# Binder mutations against a small CPxCG-related zinc finger protein

The target is the small CPxCG-related zinc finger protein from Halobacteria.

Target sequence: MTCPDCGSERVTFGVPEDLRESLPEQSASATLCTHCLRLDPTDAATQDDPDFSAVSDAFPGGDAGVAMALAVGLLDSLALYRSEIADLLERVERGGTDPLLVLDRLAADPEIDPTFDPDRRRTQAEQLLYE

Starting binder: NNMTVEEELEETLKNAPLWIKDMAKEYGLSPEKVEKAKKFAKELFGPLFKIILENKDKLSRKERFEILKIGFDILEKYIESLAN

The predicted pose of the binder on its target:
Amino acid sequence: MTCPDCGSERVTFGVPEDLRESLPEQSASATLCTHCLRLDPTDAATQDDPDFSAVSDAFPGGDAGVAMALAVGLLDSLALYRSEIADLLERVERGGTDPLLVLDRLAADPEIDPTFDPDRRRTQAEQLLYE
Amino acid sequence: NNMTVEEELEETLKNAPLWIKDMAKEYGLSPEKVEKAKKFAKELFGPLFKIILENKDKLSRKERFEILKIGFDILEKYIESLAN
Repeated sequence: MTCPDCGSERVTFGVPEDLRESLPEQSASATLCTHCLRLDPTDAATQDDPDFSAVSDAFPGGDAGVAMALAVGLLDSLALYRSEIADLLERVERGGTDPLLVLDRLAADPEIDPTFDPDRRRTQAEQLLYE
Repeated sequence: NNMTVEEELEETLKNAPLWIKDMAKEYGLSPEKVEKAKKFAKELFGPLFKIILENKDKLSRKERFEILKIGFDILEKYIESLAN
């Protein structure tokens, strides 16, 4: 199904068991909208290696890509998920990708139009990592 | 891995002052405005926590987190108004 907010395509991905506590529904699978970055649970079957290049070519692959997708999708609710986002961004960093670079690329991308202010959330994410 | 309802609320109590600190730094809020934000947060989250605790057998985890998100959205708008 397409995004309920904007009708854009979504990336479907499996959520590793140890990351499911980051989601209020604790679902085994989720979608990330390629346009507005809305994160939703899903029952849909998932691929082993989701392709986040539909969102941005700055995304890492593999488990780091899933961590980045979850972090990005939770940014609208950063105050509530502060600890979870910090842990997810640290996982991205350990995987060899600068998560702040990914956020900078998303904030600069005209095809990305989230309901939250991406520049502000990028600044707040930096504070989490270096607090 | 599964937090109790009380643990979820304790995490929120930890996160709210950190959020206020982050917002105060970003907006350059005076100490007076920071204290206003802290007072508002206590008055806002107190009743929300009471509703969650009184209904913990009836509310799903998703519903509890939606209530908490509403609280943070309101707090964010209040802090923005202090900056203007």

Nothing here is measured: all structures and effects on binding are computed predictions.

## Tyr27 to Asp, Arg61 to Leu

With Tyr27 to Asp and Arg61 to Leu in place, the binder is predicted to fall far below the starting design. Originally, binder Tyr27 hydrogen-bonds to target Arg120, and binder Arg61 to the backbone of target Glu21, Leu23 and Pro24. Leucine's side chain cannot donate hydrogen bonds, but no reliable complex emerges to show which mutation matters.

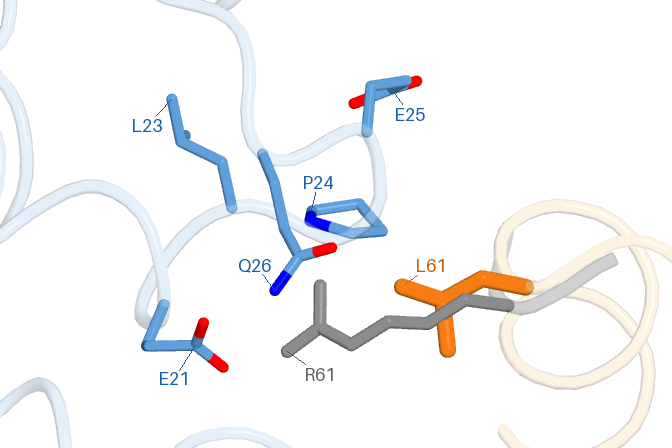
Arg61 (gray) to Leu (orange), overlaid on the earlier pose beside target Glu21, Leu23, Pro24 and Gln26 (blue). Only one of the repeated predictions is pictured each time, with dashes for its possible hydrogen bonds; a bond that most other predictions lack is treated as absent in the text.

## Lys69 to Phe

Carrying Lys69 to Phe, the binder is predicted to be far weaker. Lysine forms a salt bridge with target Asp76 and rests against Ser77. The variant's placement is uncertain, but an uncharged ring plausibly leaves that carboxylate without a partner.

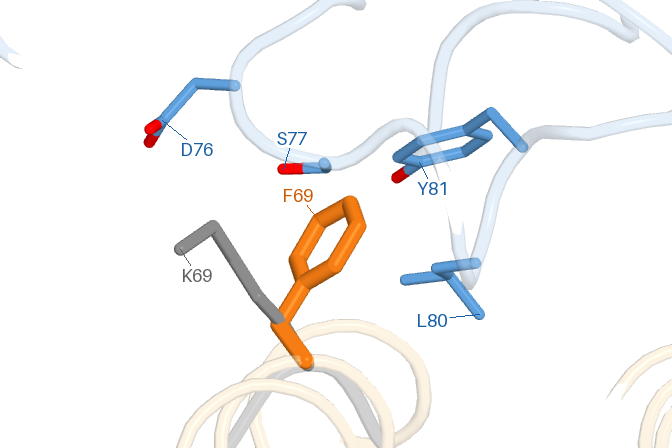
Lys69 to Phe, overlaid on the earlier pose near target Asp76 and Ser77.

## Tyr27 to Phe, Phe65 to Leu

The prediction for Tyr27 to Phe with Phe65 to Leu is a neutral change. Phe27 lies against target Arg120 without tyrosine's hydrogen bond. Leu65 keeps target Pro24 and Leu80 but loses Tyr81. Neither the hydroxyl at 27 nor the ring at 65 seems essential.

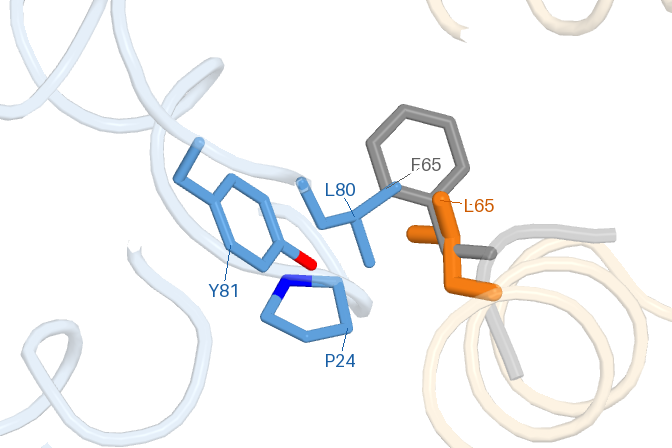
Phe65 to Leu beside target Pro24, Leu80 and Tyr81.

## Met23 to Thr

With Met23 to Thr, the modelled binder underperforms the starting design. Threonine hydrogen-bonds to target Gln124, which methionine only grazes. However, binder Trp19 loses contact with Gln124, and binder Asn15 its bond to the target's Leu80 backbone. The new bond may not repay these disturbances.

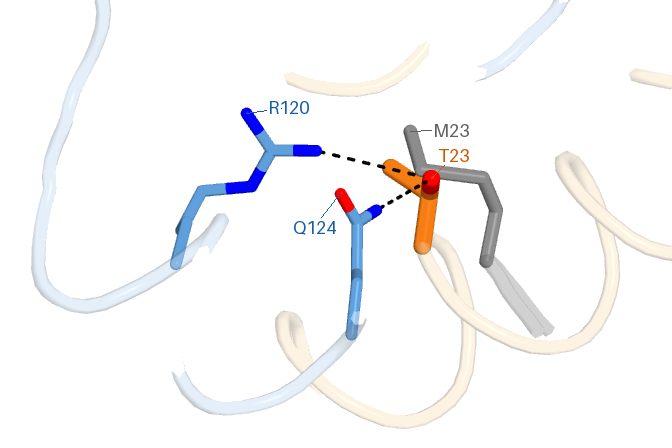
Met23 to Thr near target Arg120 and Gln124.

## Tyr27 to Glu

Carrying Tyr27 to Glu, the binder is expected to bind about as well as before. A salt bridge replaces the hydrogen bond to target Arg120. That arginine already pairs with binder Glu26 and Glu80, so another acid may add little.

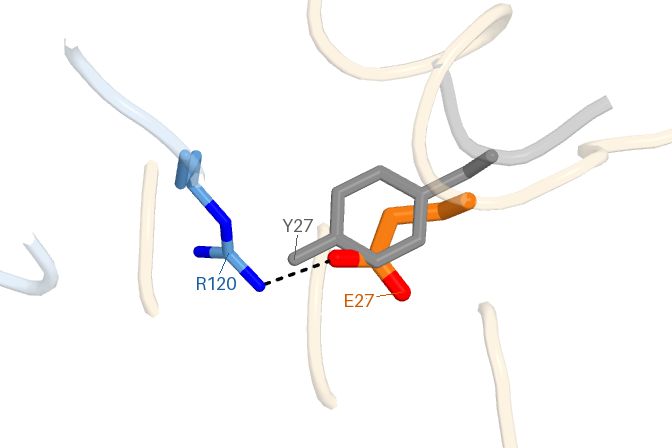
Tyr27 to Glu beside target Arg120.

## Asn1 to Ser, Glu66 to Asp

The prediction for Asn1 to Ser with Glu66 to Asp is an improvement, and both are carried forward. Asn1 rests against target Glu21, whereas Ser1 makes a backbone hydrogen bond with it. Binder position 66 has no lasting target contact either way, while binder Lys62 gains contact with target Pro24. Neither mutation can be credited alone.

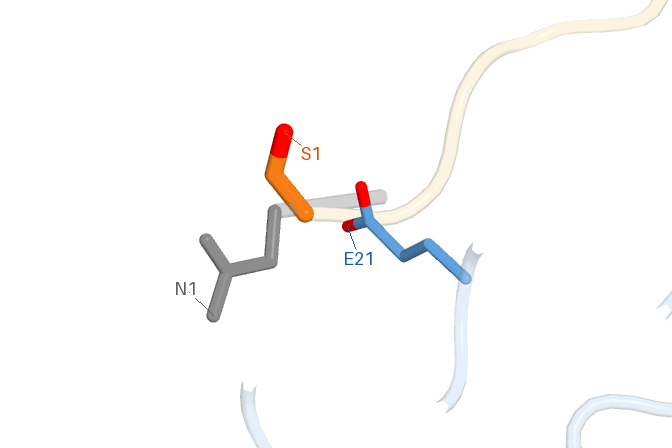
Asn1 to Ser beside target Glu21.

## Asn15 to Val, Lys69 to Pro

With Asn15 to Val and Lys69 to Pro, the binder is predicted to trail the best design so far by a wide margin. No dependable pose is found. Valine lacks the amide that bonds to the target's Leu80 backbone. Proline cannot pair with target Asp76 and may distort the binder's third helix.

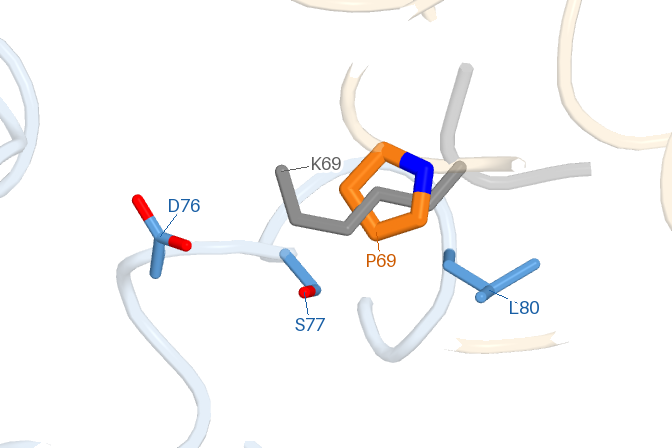
Lys69 to Pro near target Asp76, Ser77 and Leu80.

## Asp22 to Trp

Carrying Asp22 to Trp, the binder is predicted to be weaker. Aspartate pairs with target Arg82, though it sits near the like-charged Glu131. Tryptophan instead covers target Leu78, Gln124, Gln127 and Leu128 and hydrogen-bonds to Gln127. Its bulk may unsettle its neighbors, since binder Asn15 switches from the target's Leu80 backbone to Arg82.

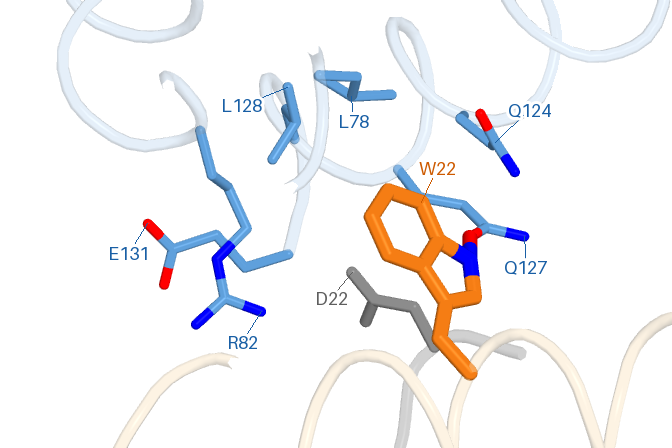
Asp22 to Trp among target Leu78, Arg82, Gln124, Gln127 and Leu128.

## Asn2 to Leu, Phe65 to Tyr

The computed result for Asn2 to Leu with Phe65 to Tyr is little change. Leu2 gives up a hydrogen bond to target Gln26, which seems dispensable. Tyr65 meets target Pro24, Leu80 and Tyr81 just as phenylalanine does.

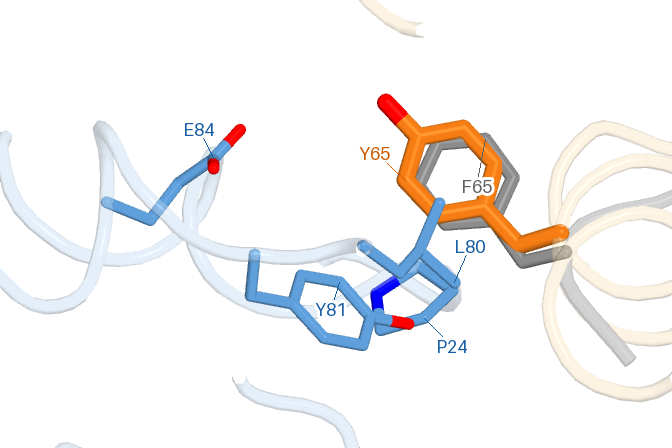
Phe65 to Tyr beside target Pro24, Leu80 and Tyr81.

## Lys21 to Arg

With Lys21 to Arg, the binder is predicted to far outbind the best design so far, and the mutation is kept. Lysine makes no persistent contact, but arginine forms a salt bridge with target Glu131. Its longer reach and broad guanidinium group probably allow a pairing that outweighs repulsion from nearby target Arg82.

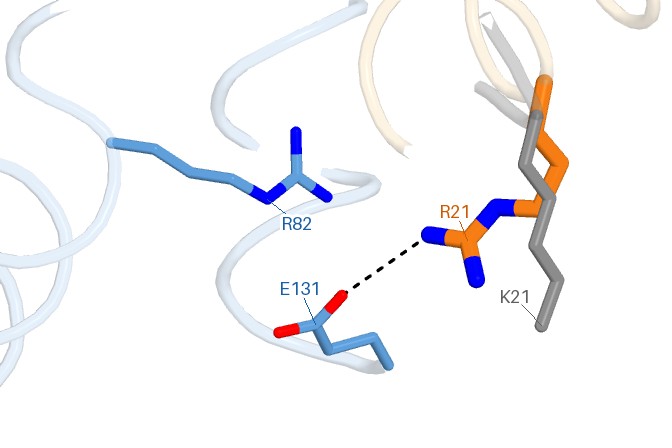
Lys21 to Arg near target Arg82 and Glu131.

## Leu68 to Ile, Lys69 to Arg

Carrying Leu68 to Ile and Lys69 to Arg, the binder is expected to be much weaker. Ile68 preserves contact with target Leu80. Arg69 loses the bridge to target Asp76 and only brushes Ser77 and Leu80. That loss is the likelier cause, suggesting that geometry matters here as well as charge.

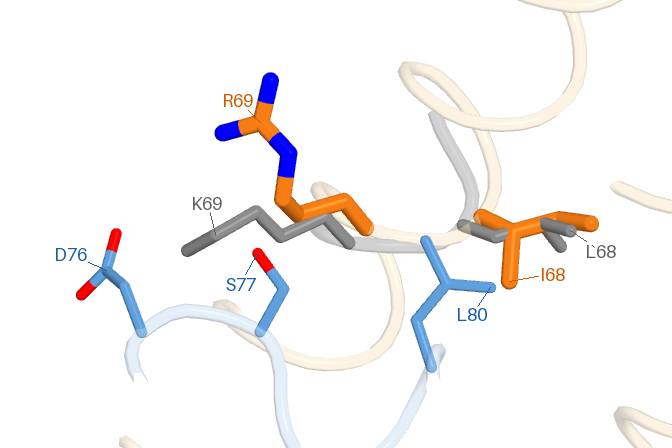
Leu68 to Ile and Lys69 to Arg near target Asp76, Ser77 and Leu80.

## Phe72 to Gln, Glu76 to Asp

The prediction for Phe72 to Gln with Glu76 to Asp is a large setback. Phenylalanine covers target Ala79 and Leu80, while polar glutamine retains only Ala79. Aspartate, one carbon shorter than glutamate, loses the bridges to target Arg120 and Arg121. Either loss could be responsible.

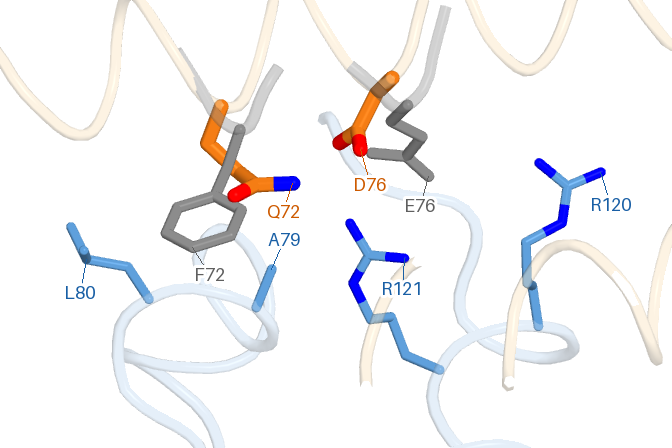
Phe72 to Gln and Glu76 to Asp near target Ala79, Leu80, Arg120 and Arg121.

## Ser1 to Lys, Lys69 to His

With Ser1 to Lys and Lys69 to His, the modelled binder falls far short of the best design so far. Lys1 loses the bond to target Glu21. His69 touches target Asp76 and hydrogen-bonds to Ser77, but this shorter, mostly neutral side chain makes no salt bridge. The result fits a need for Lys69 without isolating it.

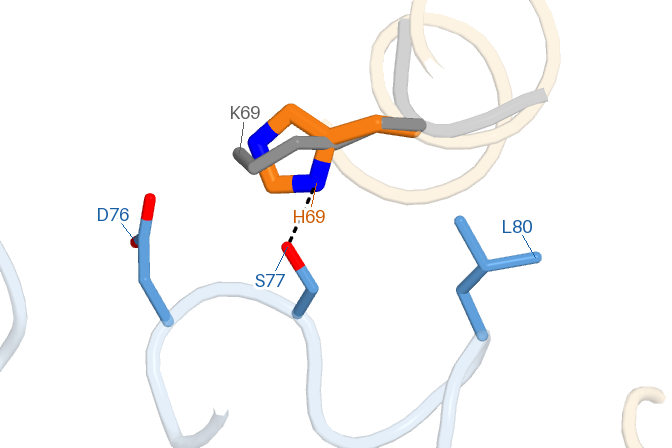
Lys69 to His near target Asp76, Ser77 and Leu80.

## Glu26 to Asp, Phe65 to Leu

Carrying Glu26 to Asp and Phe65 to Leu, the binder is predicted to be weaker. Asp26 still pairs with target Arg120 but loses the hydrogen bond to Gln124, and binder Glu76 and Glu80 lose their bridges to Arg120. Leu65 retains contact with target Leu80 and Tyr81 and appeared in an earlier neutral pair, so the shortened acid is the likelier cause.

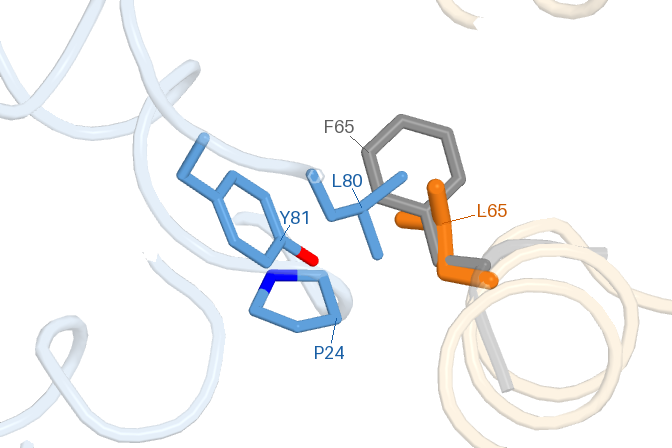
Phe65 to Leu beside target Pro24, Leu80 and Tyr81.

## Trp19 to Phe

The computed result for Trp19 to Phe is a setback. Tryptophan spans target Leu78, Ala79 and Gln124, while phenylalanine reaches only Ala79. Binder Glu26 also loses its bond to target Gln124. The larger ring system apparently fills this site better.

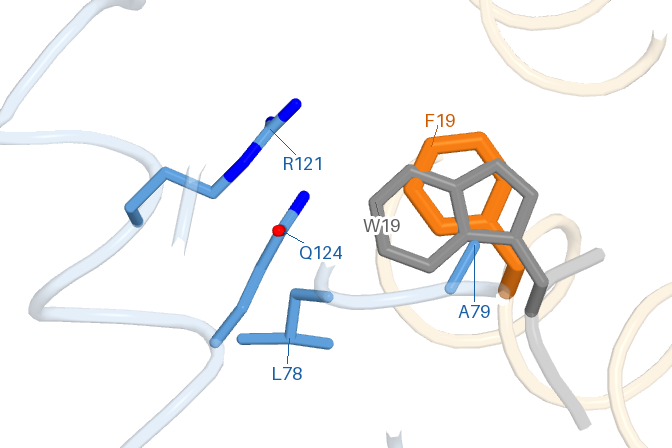
Trp19 to Phe near target Leu78, Ala79, Arg121 and Gln124.

## Leu18 to Val, Arg61 to Ile

With Leu18 to Val and Arg61 to Ile, predicted binding drops far below that of the best design so far, and the pose is unresolved. Valine shortens a side chain that lies against target Arg82. Isoleucine cannot replace arginine's bonds to the target backbone. Both trials removing Arg61 fare poorly, though each includes a second mutation.

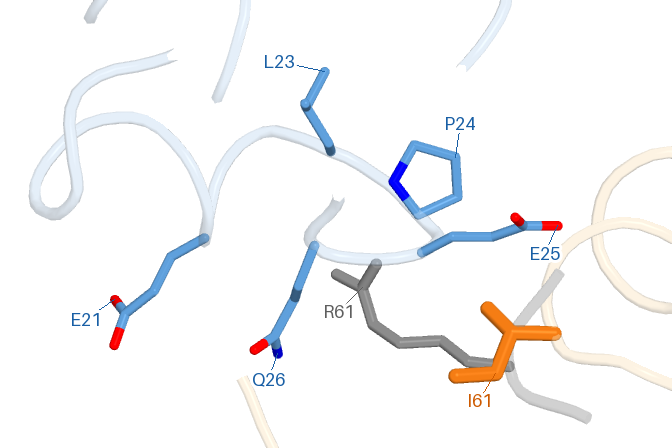
Arg61 to Ile near target Glu21, Leu23, Pro24 and Gln26.

## Asp22 to Thr, Glu80 to Ile

Carrying Asp22 to Thr and Glu80 to Ile, the binder is predicted to be stronger, and both are retained. Each gives up a salt bridge: Thr22 leaves target Arg82 for Gln124 and Gln127, and Ile80 only skims target Arg120. Binder Glu11 and Asn15 now engage Arg82, binder Arg21 no longer crowds it, and binder Trp19 gains target Arg121. This rearrangement may explain the gain.

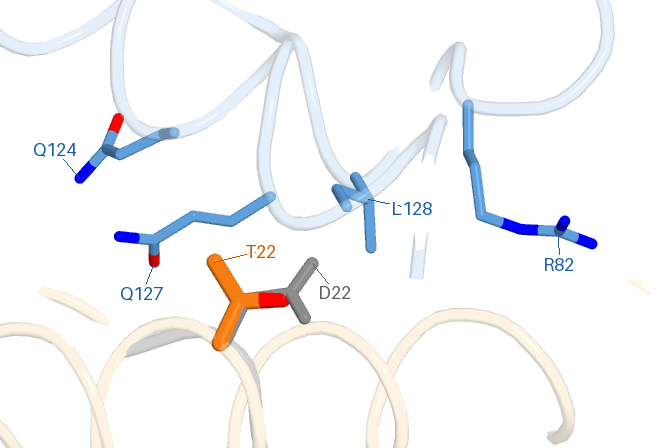
Asp22 to Thr near target Arg82, Gln124 and Gln127.

## Thr22 to Asp, Lys58 to Ile

The prediction for Thr22 to Asp with Lys58 to Ile is a large setback. Asp22 reclaims target Arg82 but again lies near target Glu131. The new contacts of binder Glu11, Asn15 and Trp19 vanish, and binder Arg21 again approaches Arg82. Position 58 makes no stable target contact either way, which points toward the value of Thr22, although Ile58 could affect the binder's fold.

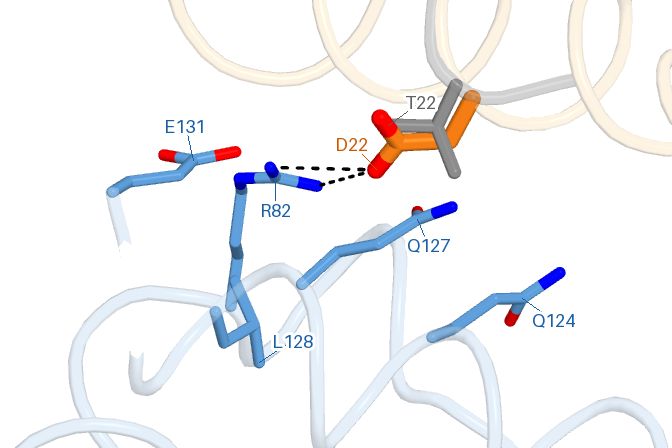
Thr22 to Asp near target Arg82, Gln124, Gln127 and Glu131.

## What the target wants from a binder

The best design overall carries Asn1 to Ser, Lys21 to Arg, Asp22 to Thr, Glu66 to Asp and Glu80 to Ile. It is predicted to bind far better than the start, with a confidently modelled interface.

Final binder: SNMTVEEELEETLKNAPLWIRTMAKEYGLSPEKVEKAKKFAKELFGPLFKIILENKDKLSRKERFDILKIGFDILEKYIISLAN

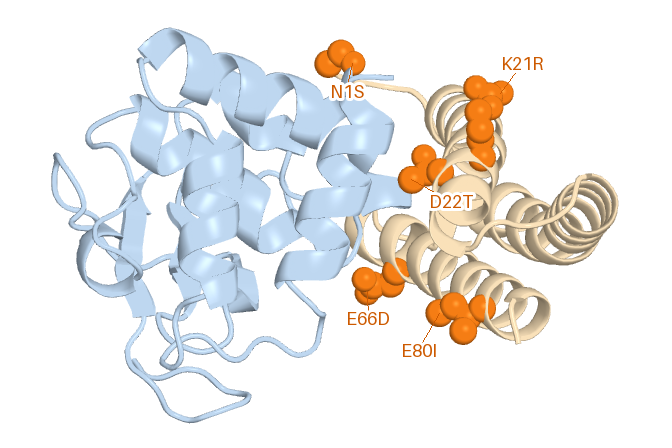
The final complex, with the target pale blue, the binder pale orange and mutated side chains as orange spheres.

The predictions favor large nonpolar side chains over the target's Leu78 to Tyr81 stretch, supplied by binder Trp19, Phe65, Leu68 and Phe72. Position 65 seems to accept leucine or tyrosine too, whereas position 19 prefers tryptophan to phenylalanine.

Around this patch, they favor polar groups with suitable reach. Binder Lys69 pairs with target Asp76, Arg61 bonds to the target's Glu21, Leu23 and Pro24 backbone, and Glu26 and Glu76 meet target Arg120 and Arg121. Arginine beats lysine at binder position 21, probably through target Glu131, although that bridge is not among the final design's main contacts. Small, neutral threonine appears to suit position 22, leaving target Arg82 to binder Glu11, Asn15 and Leu18.

The predictions argue against replacing Lys69 or Met23 with the residues tried, and against tryptophan at 22. Less directly, they disfavor losing Arg61, shortening either glutamate, or placing an acid at 22 near target Glu131.